Scientist: The target is an archaeal putative ribosomal RNA large subunit methyltransferase H, possibly just one domain: MYMGRIIVHLHGRPSDKKMAGLIEDYSSRLKSKVKIEIHNSKLSTEDYISKLPENTILLDEGGEMMSSFEFSKRFEEWVIQTEDTNLAIGPADGFSKGHNHRTISLSPMTFPHELAAVMLIEQLYRSYEISRGSSYHRA

The starting design is a 73-residue minibinder: SEEEEEEEDLDSEIRELRDAMVALHRKFKAAKAGGGLSPESRKKYKKEMKNFASQLVDALAEFLEADDRRRAR

Co-folded model of the target and the binder:
């Protein structure tokens, strides 16, 4: 059966070297399940959103709050469906209202956008380890 | 195994750092709503949050190194 990937969209390449390295390291461990798509940092927020697939889910503080466990259940659904799943981290200024995308939140606070990207890819890795039955995530 | 325990300890540290950052953020918002913050308090908040973020990034890097050691055996 064909299985879709999870595509993480970023507005520009992370400028912090440690954060960029973490995103790369986590991504490499997720292999073909997760892909990082980096968009031109000069895009306006509106143009960035317009380039995203219409089914893209935006990470936004005001979005649907998910626990780590709820996110891992959603991850299991995403990796077995045939369509790609698109998740987007906002630009530094965040997402404005006026879009028609679904939104989710993994934290009661807004992290700076580069740290938010690190936190998202770490959560994807944690979900992957849970789905594999890794003991450290189940205990 | 010792490697699994190391990763569990680091994972616990990562969760504690996230919780500390959330707690600090909530404290800052409550203080802001209660009549504003002095420039000194805003500087202290930013410095503490930056310190927690730095520790979180370091802990995440350490976790991946431990994971590499476990996979390599």
């Amino acid at each position: 059966m064909y299985m879709g990937r999870i595509i993480v969209h970023l507005h520009g390449r992370p400028s912090d070297k440690k954060m960029a390295g973490l995103i790369e390291d986590y991504s490499s461990r997720l292999k073909s399940k997760v892909k990082i798509e980096i968009h031109n940092s000069k895009l306006s927020t509106e143009d960035y959103i317009s380039k995203l697939p219409e089914n893209t889910i935006l990470l936004d503080e005001g979005g649907e709050m998910m626990s780590s466990f709820e996110f891992s259940k959603r991850f299991e659904e995403w990796v077995i469906q045939t369509e790609d799943t698109n998740l987007a981290i906002g630009p530094a200024d965040g997402f404005s209202k006026g879009h028609n995308h679904r939104t989710i939140s993994l934290s009661p606070m807004t992290f700076p956008h580069e740290l938010a990207a690190v936190m998202l890819i770490e959560q994807l890795y944690r979900s992957y380890e849970i789905s594999r039955g890794s003991s450290y995530h189940r205990a | 195994s010792e490697e699994e325990e190391e990763e569990e300890d680091l994972d616990s540290e990562i969760r504690e750092l996230r919780d500390a950052m959330v707690a600090l953020h909530r404290k800052f918002k409550a203080a802001k709503a209660g009549g504003g913050l002095s420039p000194e308090s805003r500087k202290k908040y930013k410095k503490e949050m930056k310190n927690f973020a730095s520790q979180l990034v370091d802990a995440l890097a350490e976790f991946l190194e431990a994971d590499d050691r476990r996979r390599a055996r």

What does the site look like?

Colleague: The target offers hydrophobic helix residues such as L22, L115 and M119, a loop spanning P108 to P112, and charged groups including K18, R29, E122 and E129. Two binder helices lie against it. All structures and binding outcomes here are computational estimates, and none has been measured.

Scientist: What does the first step, H25Y/L60K, do?

Colleague: Predicted affinity rises, so this becomes the reference, our best design so far. On binder helix 1, Y25 keeps histidine's contact with target M109 and adds a hydrogen bond to target E61. On helix 2, K60 still lies against target L22 and E122, but now forms a salt bridge with E122. Lysine suits such a greasy but charged spot, though either mutation could explain the gain.

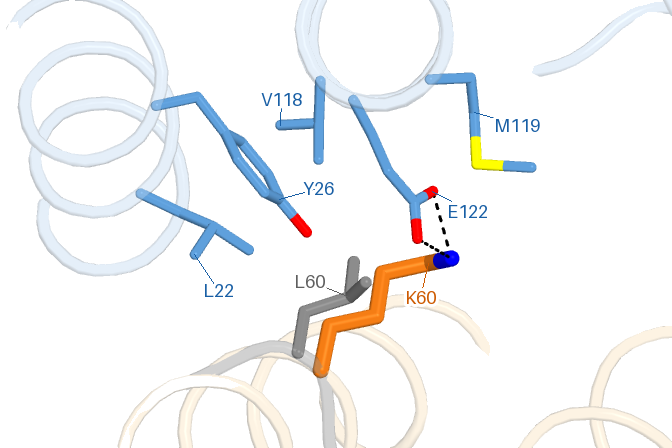
L60K beside target L22 and E122, with the old side chain gray, the new orange and target residues blue. Only one of the repeated predictions is pictured each time, with dashes for its possible hydrogen bonds; a bond that most other predictions lack is treated as absent in the text.

Scientist: And A53L/R71H, both on helix 2?

Colleague: It is far less likely to bind, by the model. Binder A53 only grazes target L115, while R71 hydrogen-bonds to target Y125 and pairs with E129. Shorter, mostly neutral histidine may forfeit both links, but no reliable pose emerges to show that.

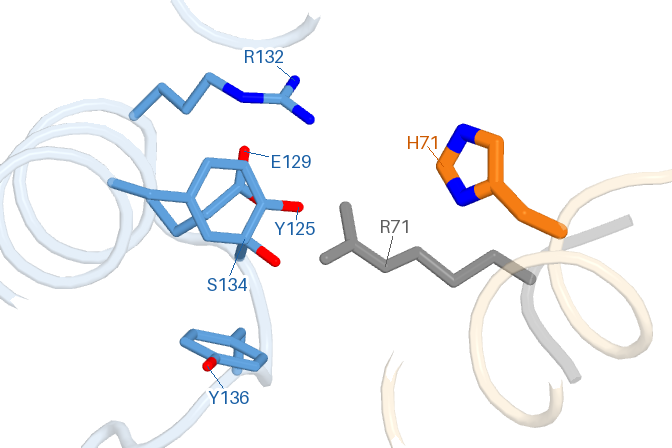
R71H with target Y125, E129 and R132.

Scientist: What about V22M/L64H?

Colleague: Predicted affinity falls sharply. Binder V22, on helix 1, rests on target P108 and M109. L64, on helix 2, nestles among target D25, Y26, R29 and Y125. Methionine could crowd the loop, or polar histidine could fit leucine's niche poorly; the complex is too uncertain to tell.

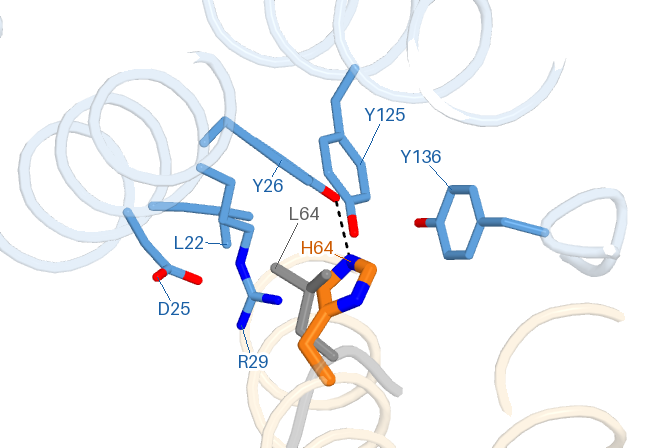
L64H amid target D25, Y26, R29 and Y125.

Scientist: How does R26H/K60E fare?

Colleague: It is expected to reduce affinity. On helix 1, H26 makes fuller contact with target P108 than arginine did. Binder E60 gains a hydrogen bond to target Y26, but trades the E122 salt bridge for neighboring negative charges, the likely cost.

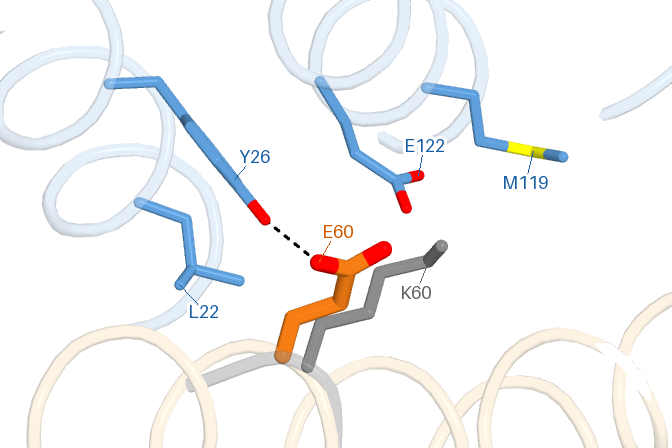
K60E near target L22, Y26 and E122.

Scientist: What happens with E7N/L64W?

Colleague: This pair is expected to reduce affinity greatly, and no dependable pose remains. Binder E7, early in helix 1, hardly reaches target R138, so I suspect the tryptophan, which may be too bulky for leucine's place.

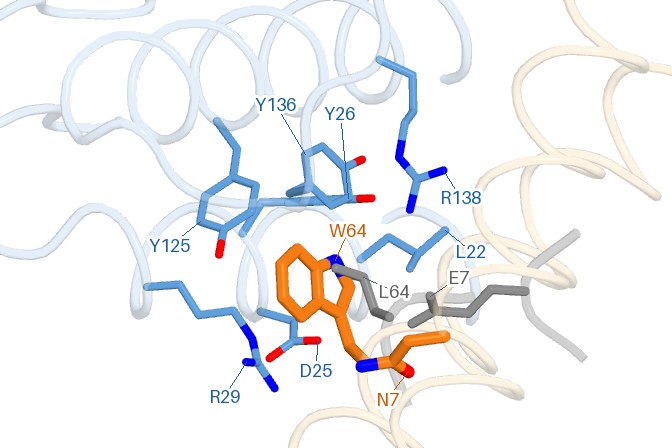
L64W and E7N, with target Y26, R29, Y125 and R138.

Scientist: And E7F/L64V?

Colleague: Again predicted affinity falls steeply, with the binder's placement unresolved. Valine is shorter and branches near the backbone, so it may not reach target Y26 and Y125. Replacing the acidic binder E7 with phenylalanine could also contribute.

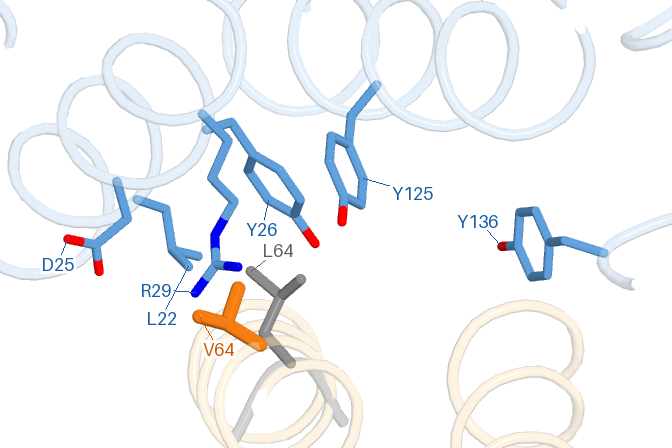
L64V facing target D25, Y26, R29 and Y125.

Scientist: What comes of L56I/A61E, on helix 2?

Colleague: By the model, it is less likely to bind. Binder I56 touches target L115 as leucine did, binder E61 meets target L22 more fully than alanine, and binder M21 gains L115. Those contacts don't explain the decline.

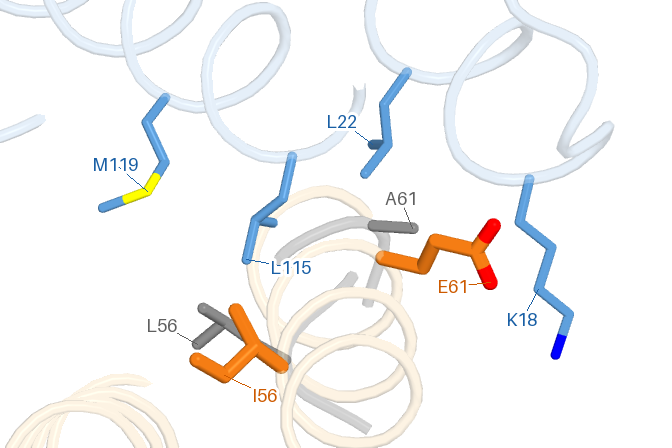
L56I and A61E with target K18, L22, L115 and M119.

Scientist: How about V57A/L64F?

Colleague: Predicted affinity drops a long way, and the model cannot place the binder reliably. V57, on helix 2, covers target K18, M19 and L22, which alanine would do less well. Phenylalanine is flatter and larger than binder L64. Every replacement there has scored poorly, suggesting a need for leucine's shape, although each came with another mutation.

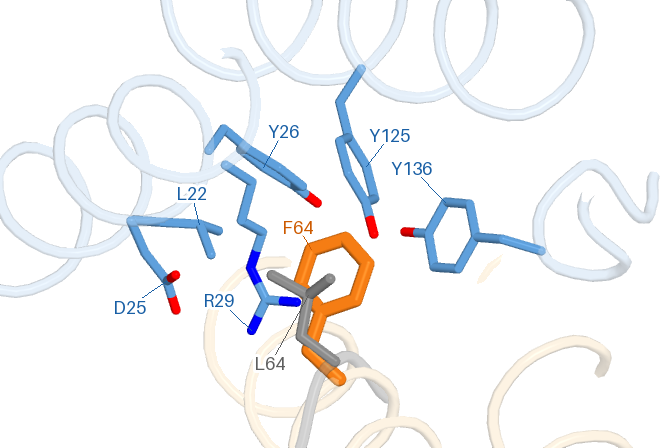
L64F overlaid on the reference pose, with target D25, Y26, R29 and Y125.

Scientist: What does Y25I/K29L do on helix 1?

Colleague: It makes binding much less likely, by the model. Isoleucine cannot supply binder Y25's hydrogen bond to target E61, and leucine removes the positive charge of binder K29, just at that glutamate's edge. Losing both polar groups may matter, but there is no trustworthy pose to check.

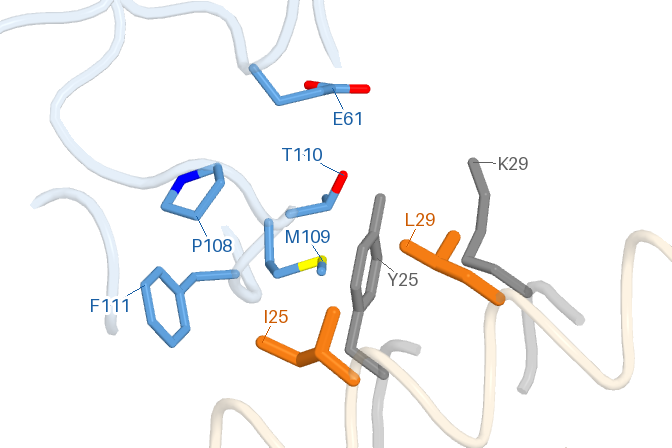
Y25I and K29L near target E61, M109 and T110.

Scientist: And M21V/D58E?

Colleague: Predicted affinity falls. V21, on helix 1, retains methionine's contact with target F111, and E58, on helix 2, retains the salt bridge to target K18. Elsewhere, however, binder V22 loses target P108 and binder M49 loses target M109, suggesting a looser fit against the loop.

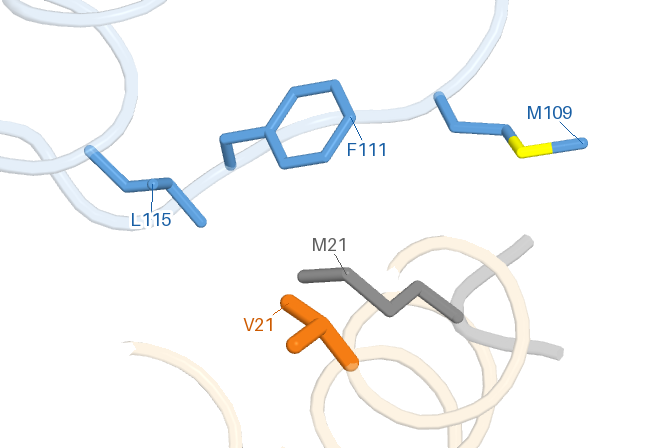
M21V with target M109, F111 and L115.

Scientist: What about M21L/D58E?

Colleague: That too is expected to reduce affinity. The target F111 and K18 contacts persist, and binder K29 gains a salt bridge to target E61, but binder M49 again loses target M109. Flexible methionine may fit position 21 better, or the shared D58E may be responsible.

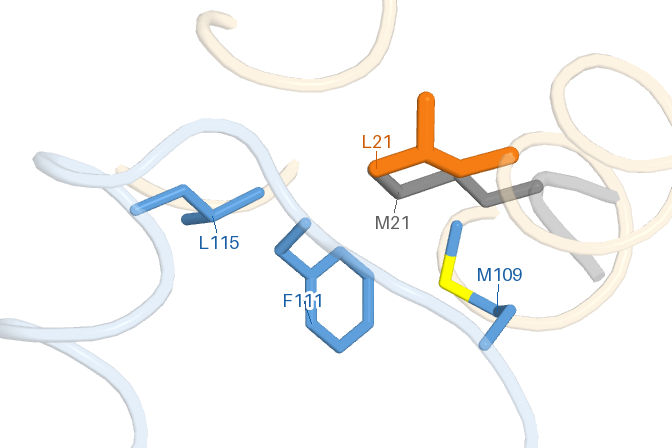
M21L beside target M109, F111 and L115.

Scientist: How does K60R/R71D turn out?

Colleague: Predicted affinity falls markedly. Binder R60 keeps the target E122 salt bridge, but leaves L22 and approaches the positive R126. Binder D71 holds no lasting contact, giving up arginine's links to target Y125 and E129. Both changes plausibly hurt.

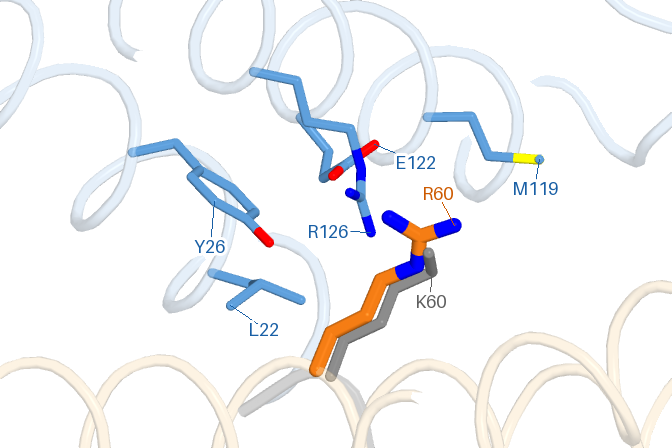
K60R with target L22, E122 and R126.

Scientist: And E8P/D58A?

Colleague: The design is far less likely to bind, by the model, and its pose is uncertain. Binder E8 has no stable target partner, but proline could disrupt helix 1. Alanine also removes the charge that pairs binder D58 with target K18.

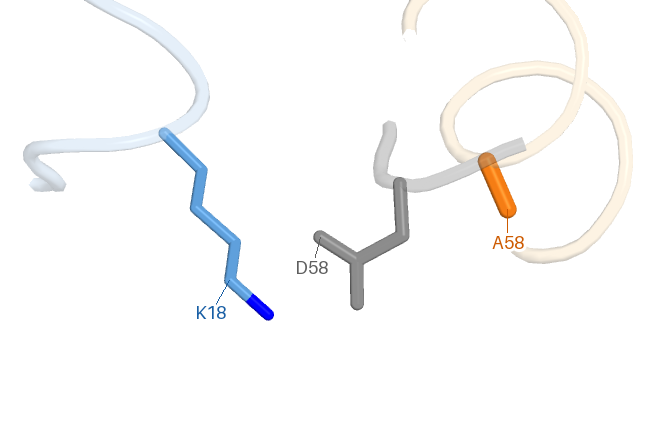
D58A opposite target K18.

Scientist: What does D67E do?

Colleague: It is expected to enhance affinity, and becomes the reference. D67, on helix 2, has no consistent contact in the preceding reference. One carbon longer, E67 forms a salt bridge with target R29, hydrogen-bonds to Y125 and H137, and leans on Y125. Binder E4 and F63 also gain target Y136 and H137, respectively. The extra reach apparently outweighs the nearby negative target E129 and the loss of binder R71's hydrogen bond to Y125.

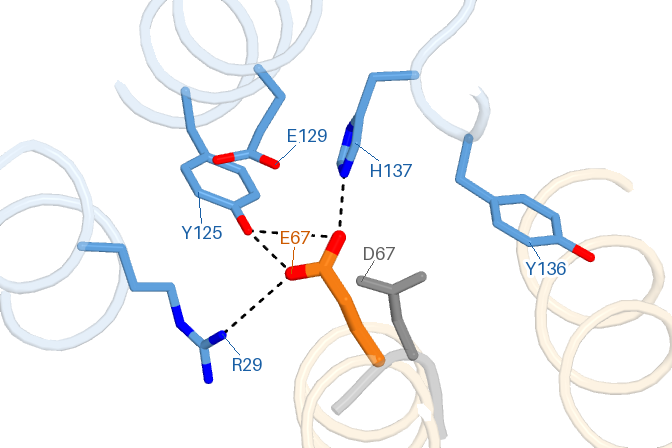
D67E among target R29, Y125, E129 and H137.

Scientist: What about R26F/A53I?

Colleague: Predicted affinity rises, and the reference now carries both mutations. Binder F26 settles on target P108, and I53 on P112 and L115, where the old residues made only glancing contact. Binder Y25 gains a hydrogen bond to target T110, and binder L64 a backbone one to target R29. Better hydrophobic filling probably helps, though neither mutation is isolated. Since leucine at 53 came with R71H, that earlier drop says little about size here.

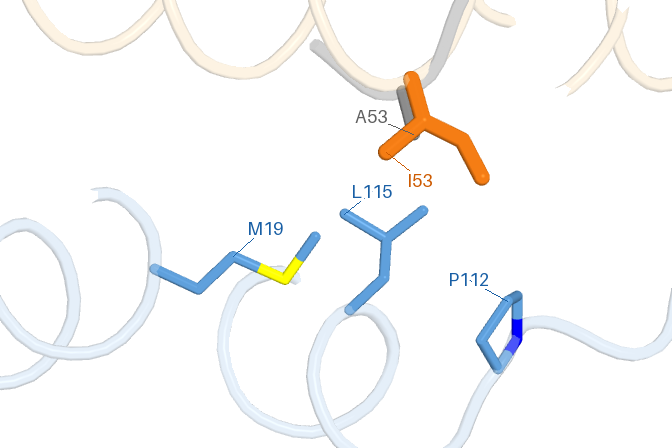
A53I with target M19, P112 and L115.

Scientist: And E67N/R71V?

Colleague: It is less likely to bind, by the model, so the reference stays. Neutral N67 hydrogen-bonds to target R29 and Y125, but loses the salt bridge and H137. V71 gives up target E129, and binder R70 slips off target Y136. Losing two charge pairs seems to outweigh any relief from like-charge repulsion.

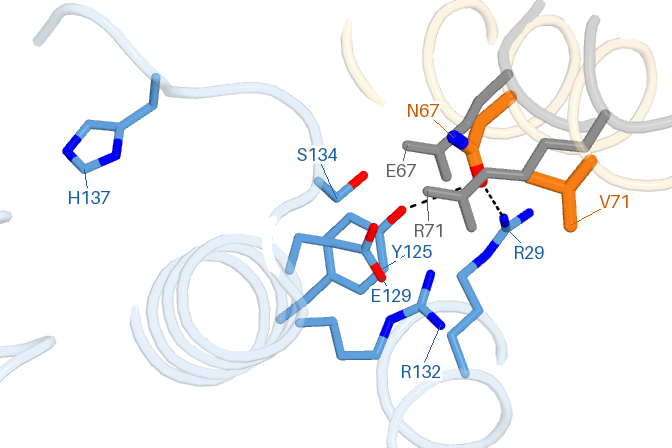
E67N and R71V with target R29, Y125, E129 and H137.

Scientist: Which design is best overall?

Colleague: The one carrying H25Y/R26F/A53I/L60K/D67E, which has a confidently modelled interface and is far more likely to bind than the start, by the model: SEEEEEEEDLDSEIRELRDAMVALYFKFKAAKAGGGLSPESRKKYKKEMKNFISQLVDAKAEFLEAEDRRRAR

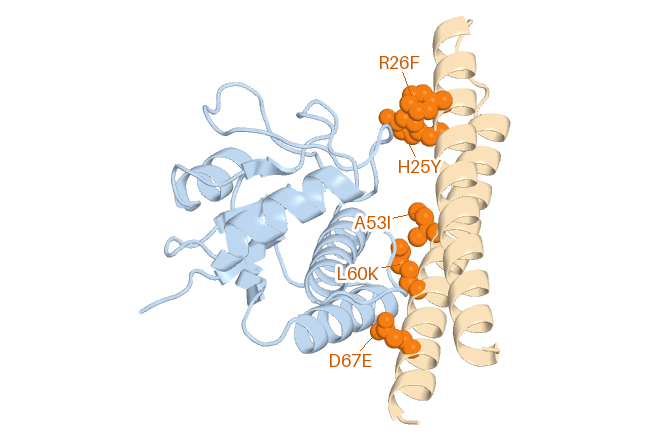
The whole final complex, with the target pale blue, the binder pale orange and side chains that differ from the start as orange spheres.

Scientist: So what does this target want from a binder?

Colleague: The predictions favor hydrophobic packing bordered by matched charges, though paired mutations leave most individual preferences tentative. Against the target's P108 to P112 loop, they favor binder M21, V22, M49 and I53, with aromatics at 25 and 26. Against the target helix bearing L22 and Y26, they favor binder V57 and especially L64.

For charges, they favor binder D58 facing target K18, K60 facing E122, the longer acid E67 facing R29, and R71 facing E129. Binder D11 and D68 also keep their salt bridges to target R126 and R29.

They argue against reshaping binder position 64, putting an acid or arginine at 60, removing the charges at 58, 67 or 71, stripping the polar groups from 25 and 29, and placing proline within helix 1.